# Antibody variants against a TIGR04076 family protein

The target is a TIGR04076 family protein, or possibly one domain of it, with this sequence: MKNDECTIYIMKGEKCINKFKKDMSGWSLTIATGRVFPCTCEQMVSHLLPALAFGSRKDITVKVVPDEENSVST

Its site spans strands, loops and a helical stretch, mixing hydrophobic, polar and basic side chains. Every structure, contact and binding outcome described here is a computed prediction rather than a measurement.

The starting binder is an antibody Fv: VH: EVQLVQSGAEVKKPGSSVKVSCKASGGSLSNYAISWVRQAPGQGLEWMGAVIPITGMTNYAQKFQGRVTITADESTSTAYMELSSLRSEDTAVYYCAREHIYIPGPTYWGQGTLVTVSS VL: NFMLTQPHSVSESPGKTVTISCTRSSGSIRSNAIQWYQQRPGSAPTTVIYEDDKRPSGVPDRFSGSIDSSSNSASLTISGLKTEDEADYYCQSYDFSANAWIFGGGTKLTVL

Predicted structure:
């Protein structure tokens, strides 16, 4: 079951502004204040476009990390 | 700056429901999460739950799970909190508060809405 | 499922310094960010400190926040007290296991 887990980071420069984590209970979003919201896959997809569009400058990127490479959760 | 303006005071009977609104002024809710916090007379602050208006993501305090419904209408820039099965203990001022989704920062609060539950 | 404990009341004279404590019952005070809110009578809360020690724009620098890991507590310090500082003060943190905001019980500051 660990192989299905991953983390998606939305970065502005080198700073993470939002994080999506998938685990056995489903997806969750961490917003910039650190607050966590459980979400569906549909809600996660609906959030990604606004988050990417927030920074209209070139410094917004997406990183996808399988959890086996990320052994310490943040 | 985006300000939160809440609906007016309400008087309710036990067993009924109340729905309080929280409207953005001077902008939209598209960049914010909206929390609901209540304060009974002479008491402290109690968090009820939150919504992200652009997606409808919600998170509820366990105490209110099953009685509270928090929603938002992005097109009208308004968030709502509905509390059902009202009791006298639900008499309180209900606040909405915003925090930015993408930028760490302070919480900003609406003016509050007094809900009185009396027989 | 932790609690934040504040003194019920504190008092001090104008021009002096007061410190309001906020002690976490279990787990580390450093695990989650601490906010401080000021609430004047009849008014909505306003943020005076966020992320442990940061001031929102417009909050005077005589307000400061700090964390003490050894006592597992946060503190709000107000120097140069003014009569307008008379208010209730709440600390707040996040409890990810309870999926909730946690507030301290509040402290009434009286400026004599």
């Amino acid at each position: 079951m660990k192989n299905d887990e991953c983390t998606i980071y939305i970065m502005k420069g080198e700073k993470c502004i939002n994080k999506f984590k998938k685990d056995m209970s489903g997806w969750s979003l961490t917003i910039a204040t650190g607050r966590v919201f459980p979400c569906t896959c549909e809600q996660m997809v609906s959030h990604l476009l606004p988050a990417l569009a927030f920074g209209s400058r070139k410094d917004i990127t997406v990183k996808v990390v399988p959890d086996e490479e990320n052994s310490v959760s943040t | 700056e985006v300000q939160l303006v809440q609906s007016g005071a309400e008087v309710k009977k036990p067993g009924s429901s109340v729905k309080v609104s929280c409207k953005a002024s001077g902008g939209s809710l598209s960049n914010y999460a909206i929390s609901w916090v209540r304060q009974a007379p002479g008491q402290g602050l109690e968090w009820m739950g939150a919504v992200i208006p652009i997606t409808g993501m919600t998170n509820y305090a366990q105490k209110f799970q099953g009685r509270v419904t928090i929603t938002a209408d992005e097109s009208t820039s308004t968030a709502y909190m509905e509390l059902s099965s009202l009791r006298s203990e639900d008499t309180a001022v209900y606040y909405c508060a915003r925090e930015h989704i993408y930028i760490p920062g302070p919480t900003y609060w609406g003016q509050g809405t007094l809900v009185t539950v009396s027989s | 499922n932790f609690m934040l404990t504040q003194p019920h009341s504190v008092s001090e004279s104008p021009g002096k310094t007061v410190t309001i404590s906020c002690t976490r019952s279990s787990g580390s005070i450093r695990s989650n960010a601490i906010q401080w809110y000021q609430q004047r009578p009849g008014s909505a809360p306003t943020t005076v400190i966020y992320e442990d020690d940061k001031r929102p724009s417009g909050v005077p620098d005589r307000f400061s926040g700090s964390i003490d890991s050894s006592s597992n507590s946060a503190s709000l310090t107000i120097s140069g007290l003014k009569t307008e500082d008379e208010a209730d003060y709440y600390c707040q943190s996040y409890d990810f296991s309870a999926n909730a905001w946690i507030f301290g019980g509040g402290t009434k500051l009286t400026v004599l």

Numbering is sequential along each chain. Antibody residues are marked heavy or light, and all others belong to the target. Initially, CDR-H2 covers Phe37 and the helix from Gln43 to Pro50, while CDR-H3 reaches Asn18, Ile31, Ala32 and Phe54. Both antibody chains meet Arg35, and CDR-L3 touches Val36. Each trial is compared with the baseline, the best design so far.

## Trial 1

Heavy A50Y, I52V and I54W together give much lower predicted affinity. In the baseline, heavy Ala50 and Ile52 lie against Phe37, and heavy Ile54 meets Pro50. The variant cannot be placed reliably on the target. The added aromatic rings may crowd this surface, but the individual effects are unresolved.

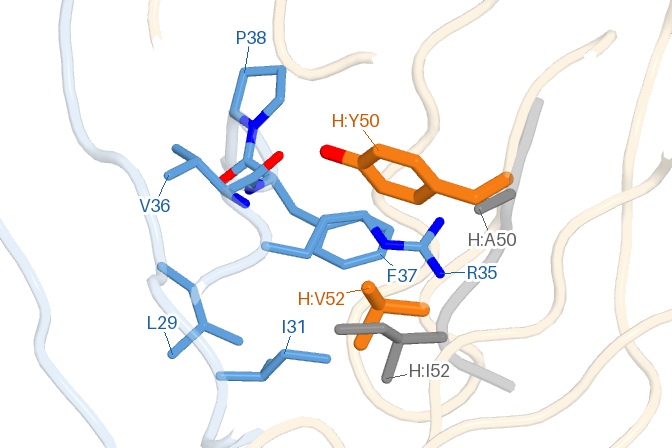
Heavy A50Y and I52V overlaid on the baseline pose, with old side chains gray, new ones orange, and target residues including Ile31 and Phe37 blue. Only one of the repeated predictions is pictured each time, with dashes for its possible hydrogen bonds; the text goes by what most predictions agree on, which may be fewer bonds.

## Trial 2

Heavy M57L with heavy I101L is predicted to impair binding. Heavy Met57 reaches Leu29, Phe37, Cys39, Gln43 and His47, whereas the shorter, branched leucine misses Leu29 and His47. Heavy Leu101 keeps the isoleucine's contacts and adds His47, while heavy Glu99 loses Ile31. Reduced reach at heavy position 57 is a plausible cause.

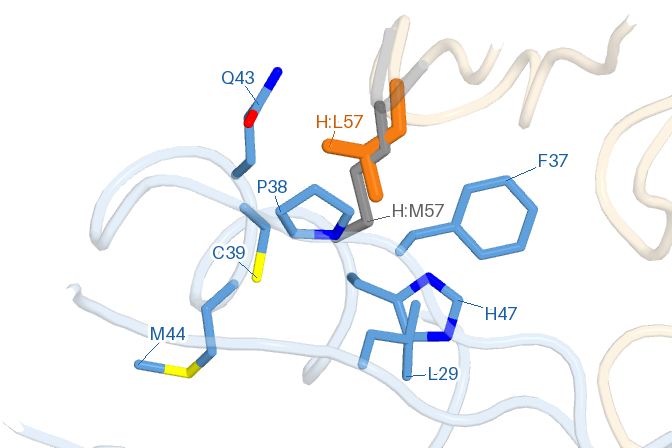
Heavy M57L among target Leu29, Phe37, Cys39, Gln43 and His47.

## Trial 3

The variant with heavy I54Q and Y102M is expected to be a far weaker binder. Heavy Ile54 normally rests on Pro50, and heavy Tyr102 spans Ile17, Asn18, Ala51 and Phe54. No dependable model of the complex emerges. A polar amide beside Pro50, the missing tyrosine ring, or both could be responsible.

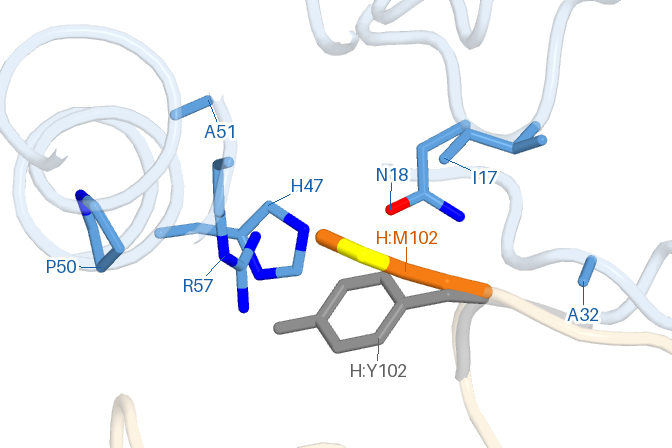
Heavy Y102M near target Ile17, Asn18 and Ala51.

## Trial 4

Heavy I101W plus light W101E is predicted to be highly damaging. Heavy Ile101 sits against Ile31, its backbone hydrogen-bonded to Asn18 and Ala32, while light Trp101 leans on Arg35. The new arrangement is uncertain, but a bulky indole in CDR-H3 might displace those backbone bonds.

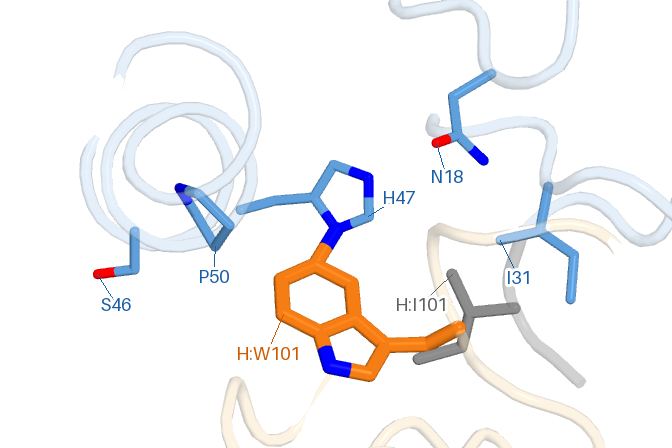
Heavy I101W near target Asn18, Ile31 and His47.

## Trial 5

With heavy M57V, E99Q and Y102L, predicted affinity is much lower. Heavy Glu99 ordinarily forms a hydrogen bond to Thr33 and a salt bridge to Arg35, which neutral glutamine cannot fully reproduce. The other mutations shrink side chains with broad contacts. Any of these could matter, and the variant's contacts remain undetermined.

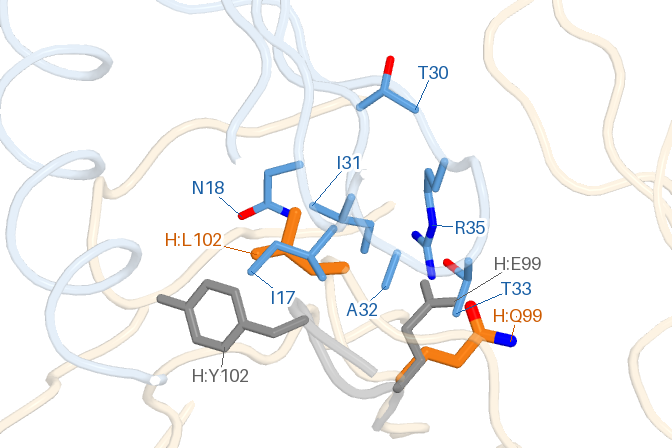
Heavy Y102L and E99Q overlaid on the baseline pose, with target Ile17, Asn18, Thr33 and Arg35.

## Trial 6

Heavy H100S alone is predicted to impair binding severely. The histidine lies against Phe54, and the serine variant has no well-defined position on the target. The ring probably supplies packing, or support for the CDR-H3 loop, that a small hydroxyl side chain cannot.

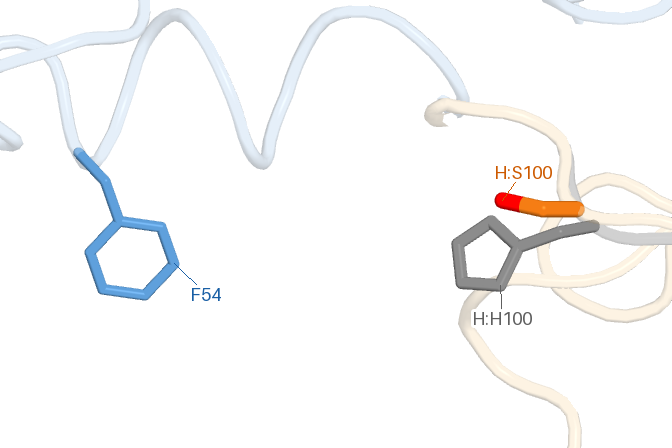
Heavy H100S beside target Phe54.

## Trial 7

The heavy I52L and T58V variant is predicted to bind far more weakly. Heavy Ile52 contacts Phe37, while heavy Thr58 only grazes Phe37 and Pro38. Both mutations roughly preserve size, and without a trustworthy model of the variant, the contacts do not explain so large an effect.

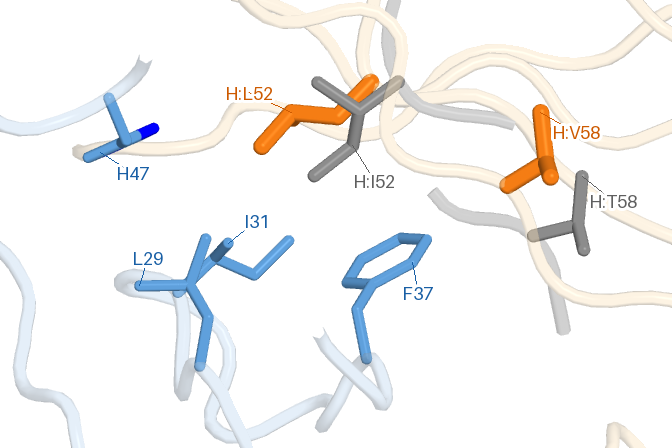
Heavy I52L and T58V with target Leu29, Ile31, Phe37 and His47.

## Trial 8

Light F96S with light N99R is predicted to improve binding, and both enter the baseline. Light Ser96 gives up the phenylalanine's contact with Val36. Light Arg99, however, lies along Val36 and Pro38, which the asparagine scarcely reaches. Light Tyr94 also gains packing against Val36 and a hydrogen bond to its backbone. The loop seems to settle better on this strand, though neither mutation can be credited alone.

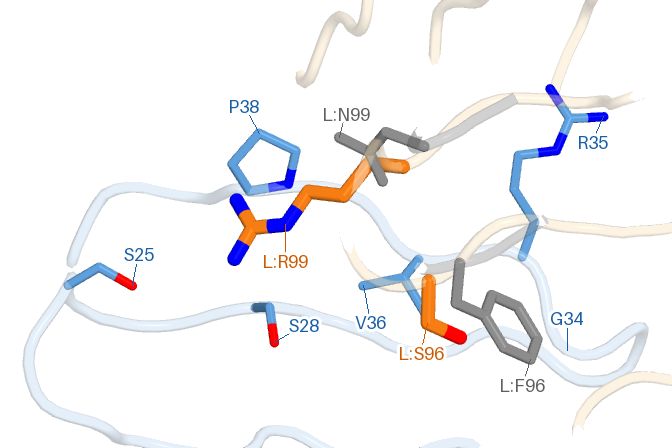
Light N99R and F96S near target Ser28, Val36 and Pro38.

## Trial 9

Combining heavy E99L, heavy Y102N and light R99T makes predicted affinity much lower. These mutations remove the carboxylate facing Thr33 and Arg35, the ring against Ile17 and Asn18, and the long side chain over Val36 and Pro38. The resulting complex is too uncertain to show which loss matters most.

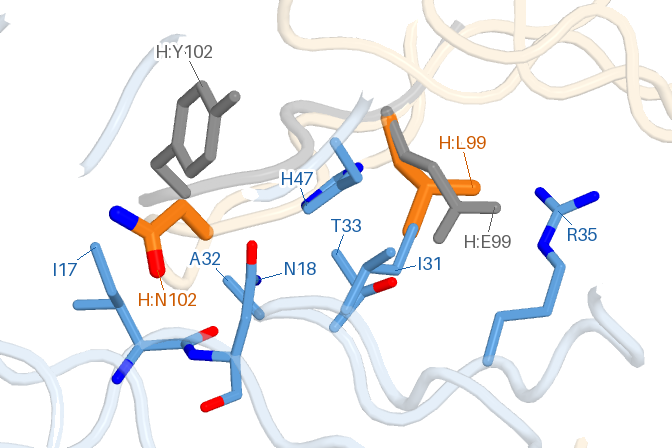
Heavy Y102N and E99L overlaid on the baseline pose, with target Ile17, Asn18, Thr33 and Arg35.

## Trial 10

Heavy M57H and light Y94W are together predicted to be very damaging. In the baseline, heavy Met57 fits between the strands and helix, and light Tyr94 contacts Arg35 and bonds to the Val36 backbone. No reliable pose is found. Histidine may lack methionine's flexibility, and tryptophan is both bulkier than tyrosine and without its hydroxyl.

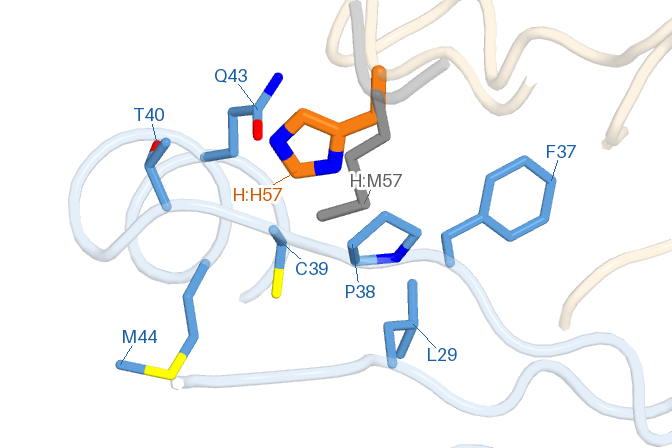
Heavy M57H overlaid on the baseline pose, with target Leu29, Phe37, Cys39 and Gln43.

## Trial 11

Heavy G56N, heavy Y102W and light R99N yield what is expected to be a weaker binder. Heavy Asn56 and Thr55 gain backbone hydrogen bonds to Gln43. Meanwhile, heavy Trp102 keeps Asn18 but trades Ile17 for His47, and light Asn99 keeps Val36 but loses Pro38. The altered packing appears to outweigh the new bonds.

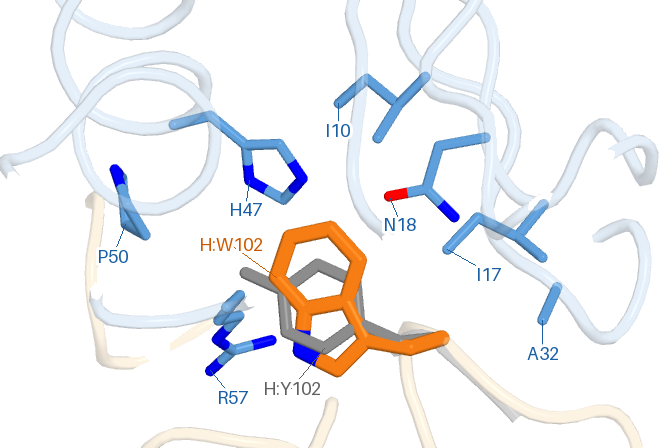
Heavy Y102W near target Ile17, Asn18 and His47.

## Trial 12

Heavy I101L by itself is predicted to be tolerated, with essentially no change, so the baseline stays. Leucine preserves the Ile31 contact and the backbone bonds to Asn18 and Ala32, and also touches His47. This points to heavy M57L as the liability in trial 2, although the baselines differ.

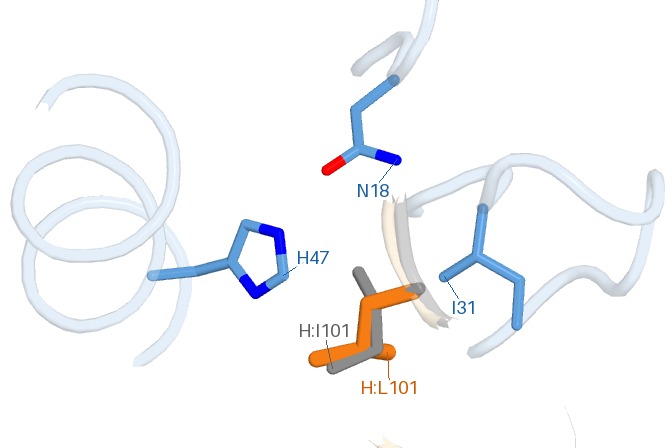
Heavy I101L with target Asn18, Ile31 and His47.

## Trial 13

Heavy S35E gives higher predicted affinity and is carried forward. The serine's hydrogen bond to Arg35 becomes a salt bridge. Nearby, heavy Asn59 switches its hydrogen bond from the Val36 backbone to Arg35, heavy Glu99 loses its salt bridge, and light Trp101 loses its packing on the arginine. A longer, negatively charged partner for Arg35 apparently more than repays these losses.

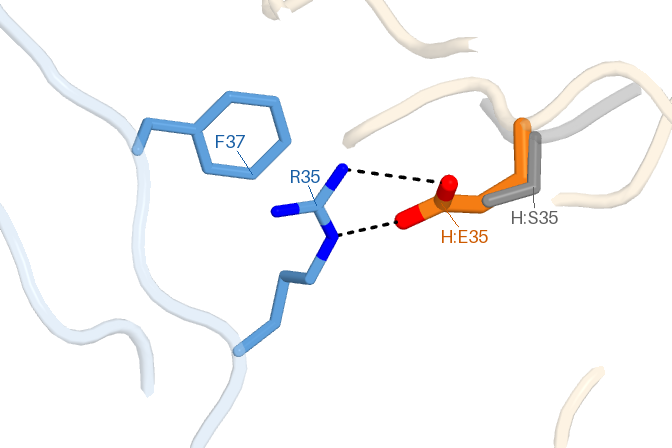
Heavy S35E beside target Arg35 and Phe37.

## Trial 14

The heavy A50R variant is predicted to bind much more weakly. Alanine's methyl group sits against Phe37, whereas the variant cannot be positioned with confidence. Arginine probably overfills the space and brings an unfavorable positive charge close to the target's Arg35.

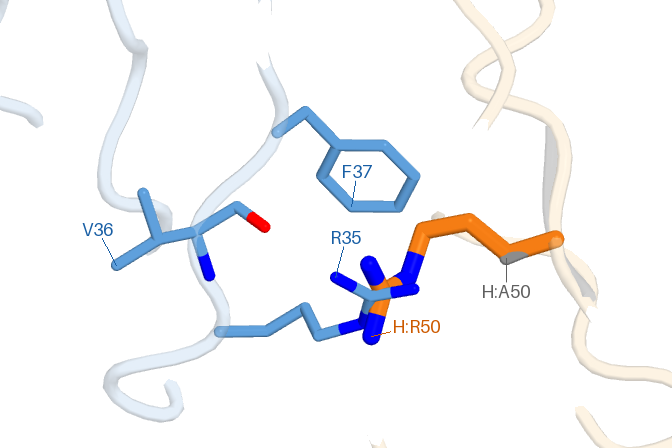
Heavy A50R overlaid on the baseline pose, with target Arg35, Val36 and Phe37.

## Trial 15

The combination of heavy I101L, light Y94F and light W101T is predicted to be advantageous and becomes the baseline. Heavy Leu101 makes the same contacts as isoleucine. Light Phe94 gives up Val36, including the hydrogen bond, and lies against Thr33, Gly34 and Arg35. Light Thr101 hydrogen-bonds to Arg35, which the tryptophan only brushes.

Elsewhere, heavy Glu99 regains its salt bridge, heavy Asn59 returns from Arg35 to the Val36 backbone, and light Arg99 bonds to Ser28. The smaller light-chain residues may leave room for a better polar network around Arg35.

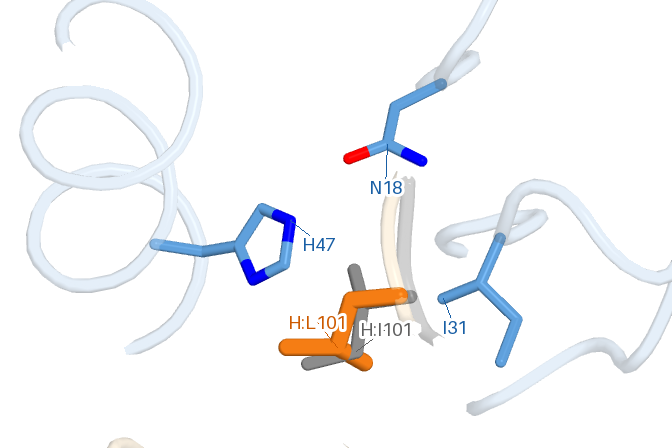
Heavy I101L near target Asn18, Ile31 and His47.

## Trial 16

Heavy Y102I is predicted to impair binding greatly. Tyrosine spans Ile17, Asn18, Ala51 and Phe54, but isoleucine reaches only Ile17. Heavy His100 and Ile103 also lose Phe54, and heavy Ile54 loses Pro50. These wider losses suggest that the tyrosine helps seat both CDR-H2 and CDR-H3 on this end of the site.

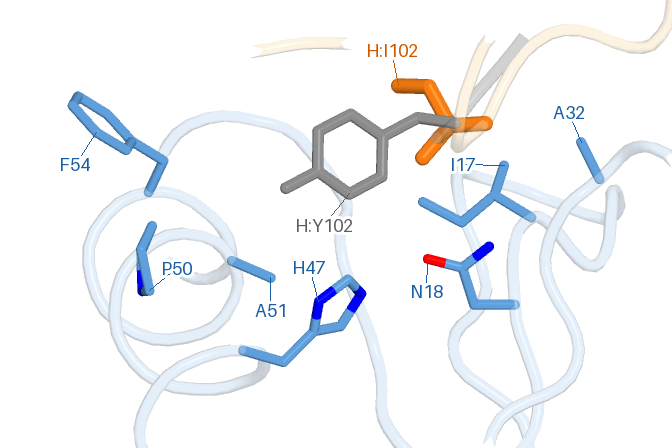
Heavy Y102I with target Ile17, Asn18, Ala51 and Phe54.

## Trial 17

The reversion heavy L101I leaves predicted affinity about the same, and the baseline keeps leucine. Either residue touches Ile31 and bonds to Asn18 and Ala32 through its backbone. The gain in trial 15 therefore most likely comes from one or both light-chain mutations.

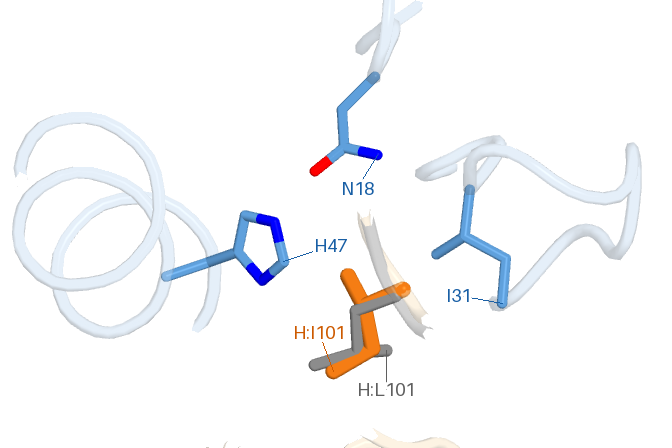
Heavy L101I with target Asn18, Ile31 and His47.

## Trial 18

With heavy E35D, Y102V and P104E, the antibody is expected to be a much weaker binder. Heavy Asp35 keeps the salt bridge to Arg35 but not the packing. Heavy Glu104 replaces proline's contacts at Lys15 and Ala32 with a salt bridge to Lys15. Heavy Val102 retains only Ile17, and heavy Ile54, Thr55 and His100 lose Pro50, Ser46 and Phe54, respectively. The resemblance to trial 16 implicates the missing tyrosine, though the other mutations may contribute.

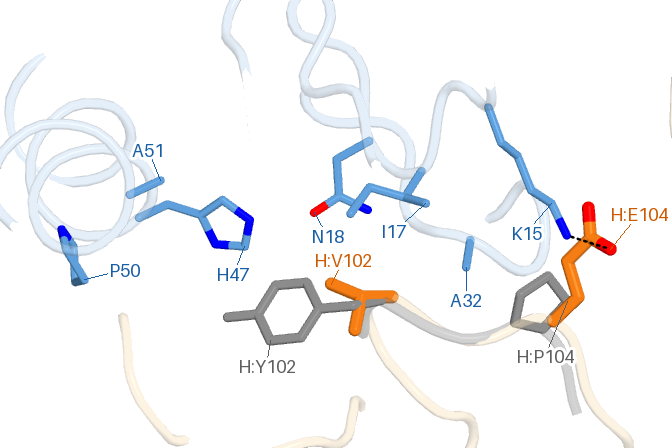
Heavy Y102V and P104E near target Lys15, Ile17, Asn18 and Ala32.

## The best design

The design from trial 15 ranks highest: VH: EVQLVQSGAEVKKPGSSVKVSCKASGGSLSNYAIEWVRQAPGQGLEWMGAVIPITGMTNYAQKFQGRVTITADESTSTAYMELSSLRSEDTAVYYCAREHLYIPGPTYWGQGTLVTVSS VL: NFMLTQPHSVSESPGKTVTISCTRSSGSIRSNAIQWYQQRPGSAPTTVIYEDDKRPSGVPDRFSGSIDSSSNSASLTISGLKTEDEADYYCQSFDSSARATIFGGGTKLTVL

It differs from the start by heavy S35E and I101L and light Y94F, F96S, N99R and W101T. It is predicted to bind far more tightly than the starting antibody, and its interface is modelled with confidence.

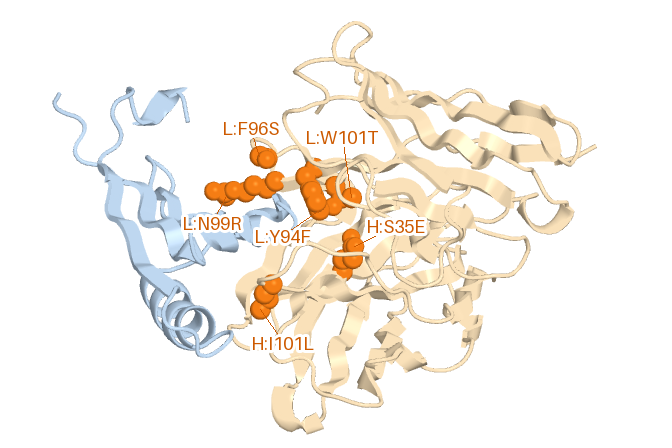
The whole final complex, with the target pale blue, the binder pale orange, and side chains that differ from the start as orange spheres.

## What the predictions favor

Around the target's Arg35, the predictions favor acidic and small polar partners: glutamate at heavy 35 and 99, with threonine at light 101. Along the same strand they favor phenylalanine at light 94, serine at light 96 and a long arginine at light 99 that reaches Val36 and Pro38. The light-chain preferences are supported only in combination.

Elsewhere they favor close packing. This means a small alanine at heavy 50 and isoleucine at heavy 52 against Phe37, with flexible methionine at heavy 57 extending to Leu29 and His47. Near Phe54 it means rings, histidine at heavy 100 and tyrosine at heavy 102. Heavy 101 makes its hydrogen bonds through the backbone and accepts either isoleucine or leucine.

The clearest changes to avoid are bulky, positively charged arginine at heavy 50 and loss of the ring at heavy 100 or 102. Every variant that replaces heavy Met57, Glu99 or Tyr102 has lower predicted affinity, although most carry other mutations too. New hydrogen bonds to Gln43 or a salt bridge to Lys15 do not rescue designs that also give up the tyrosine's packing.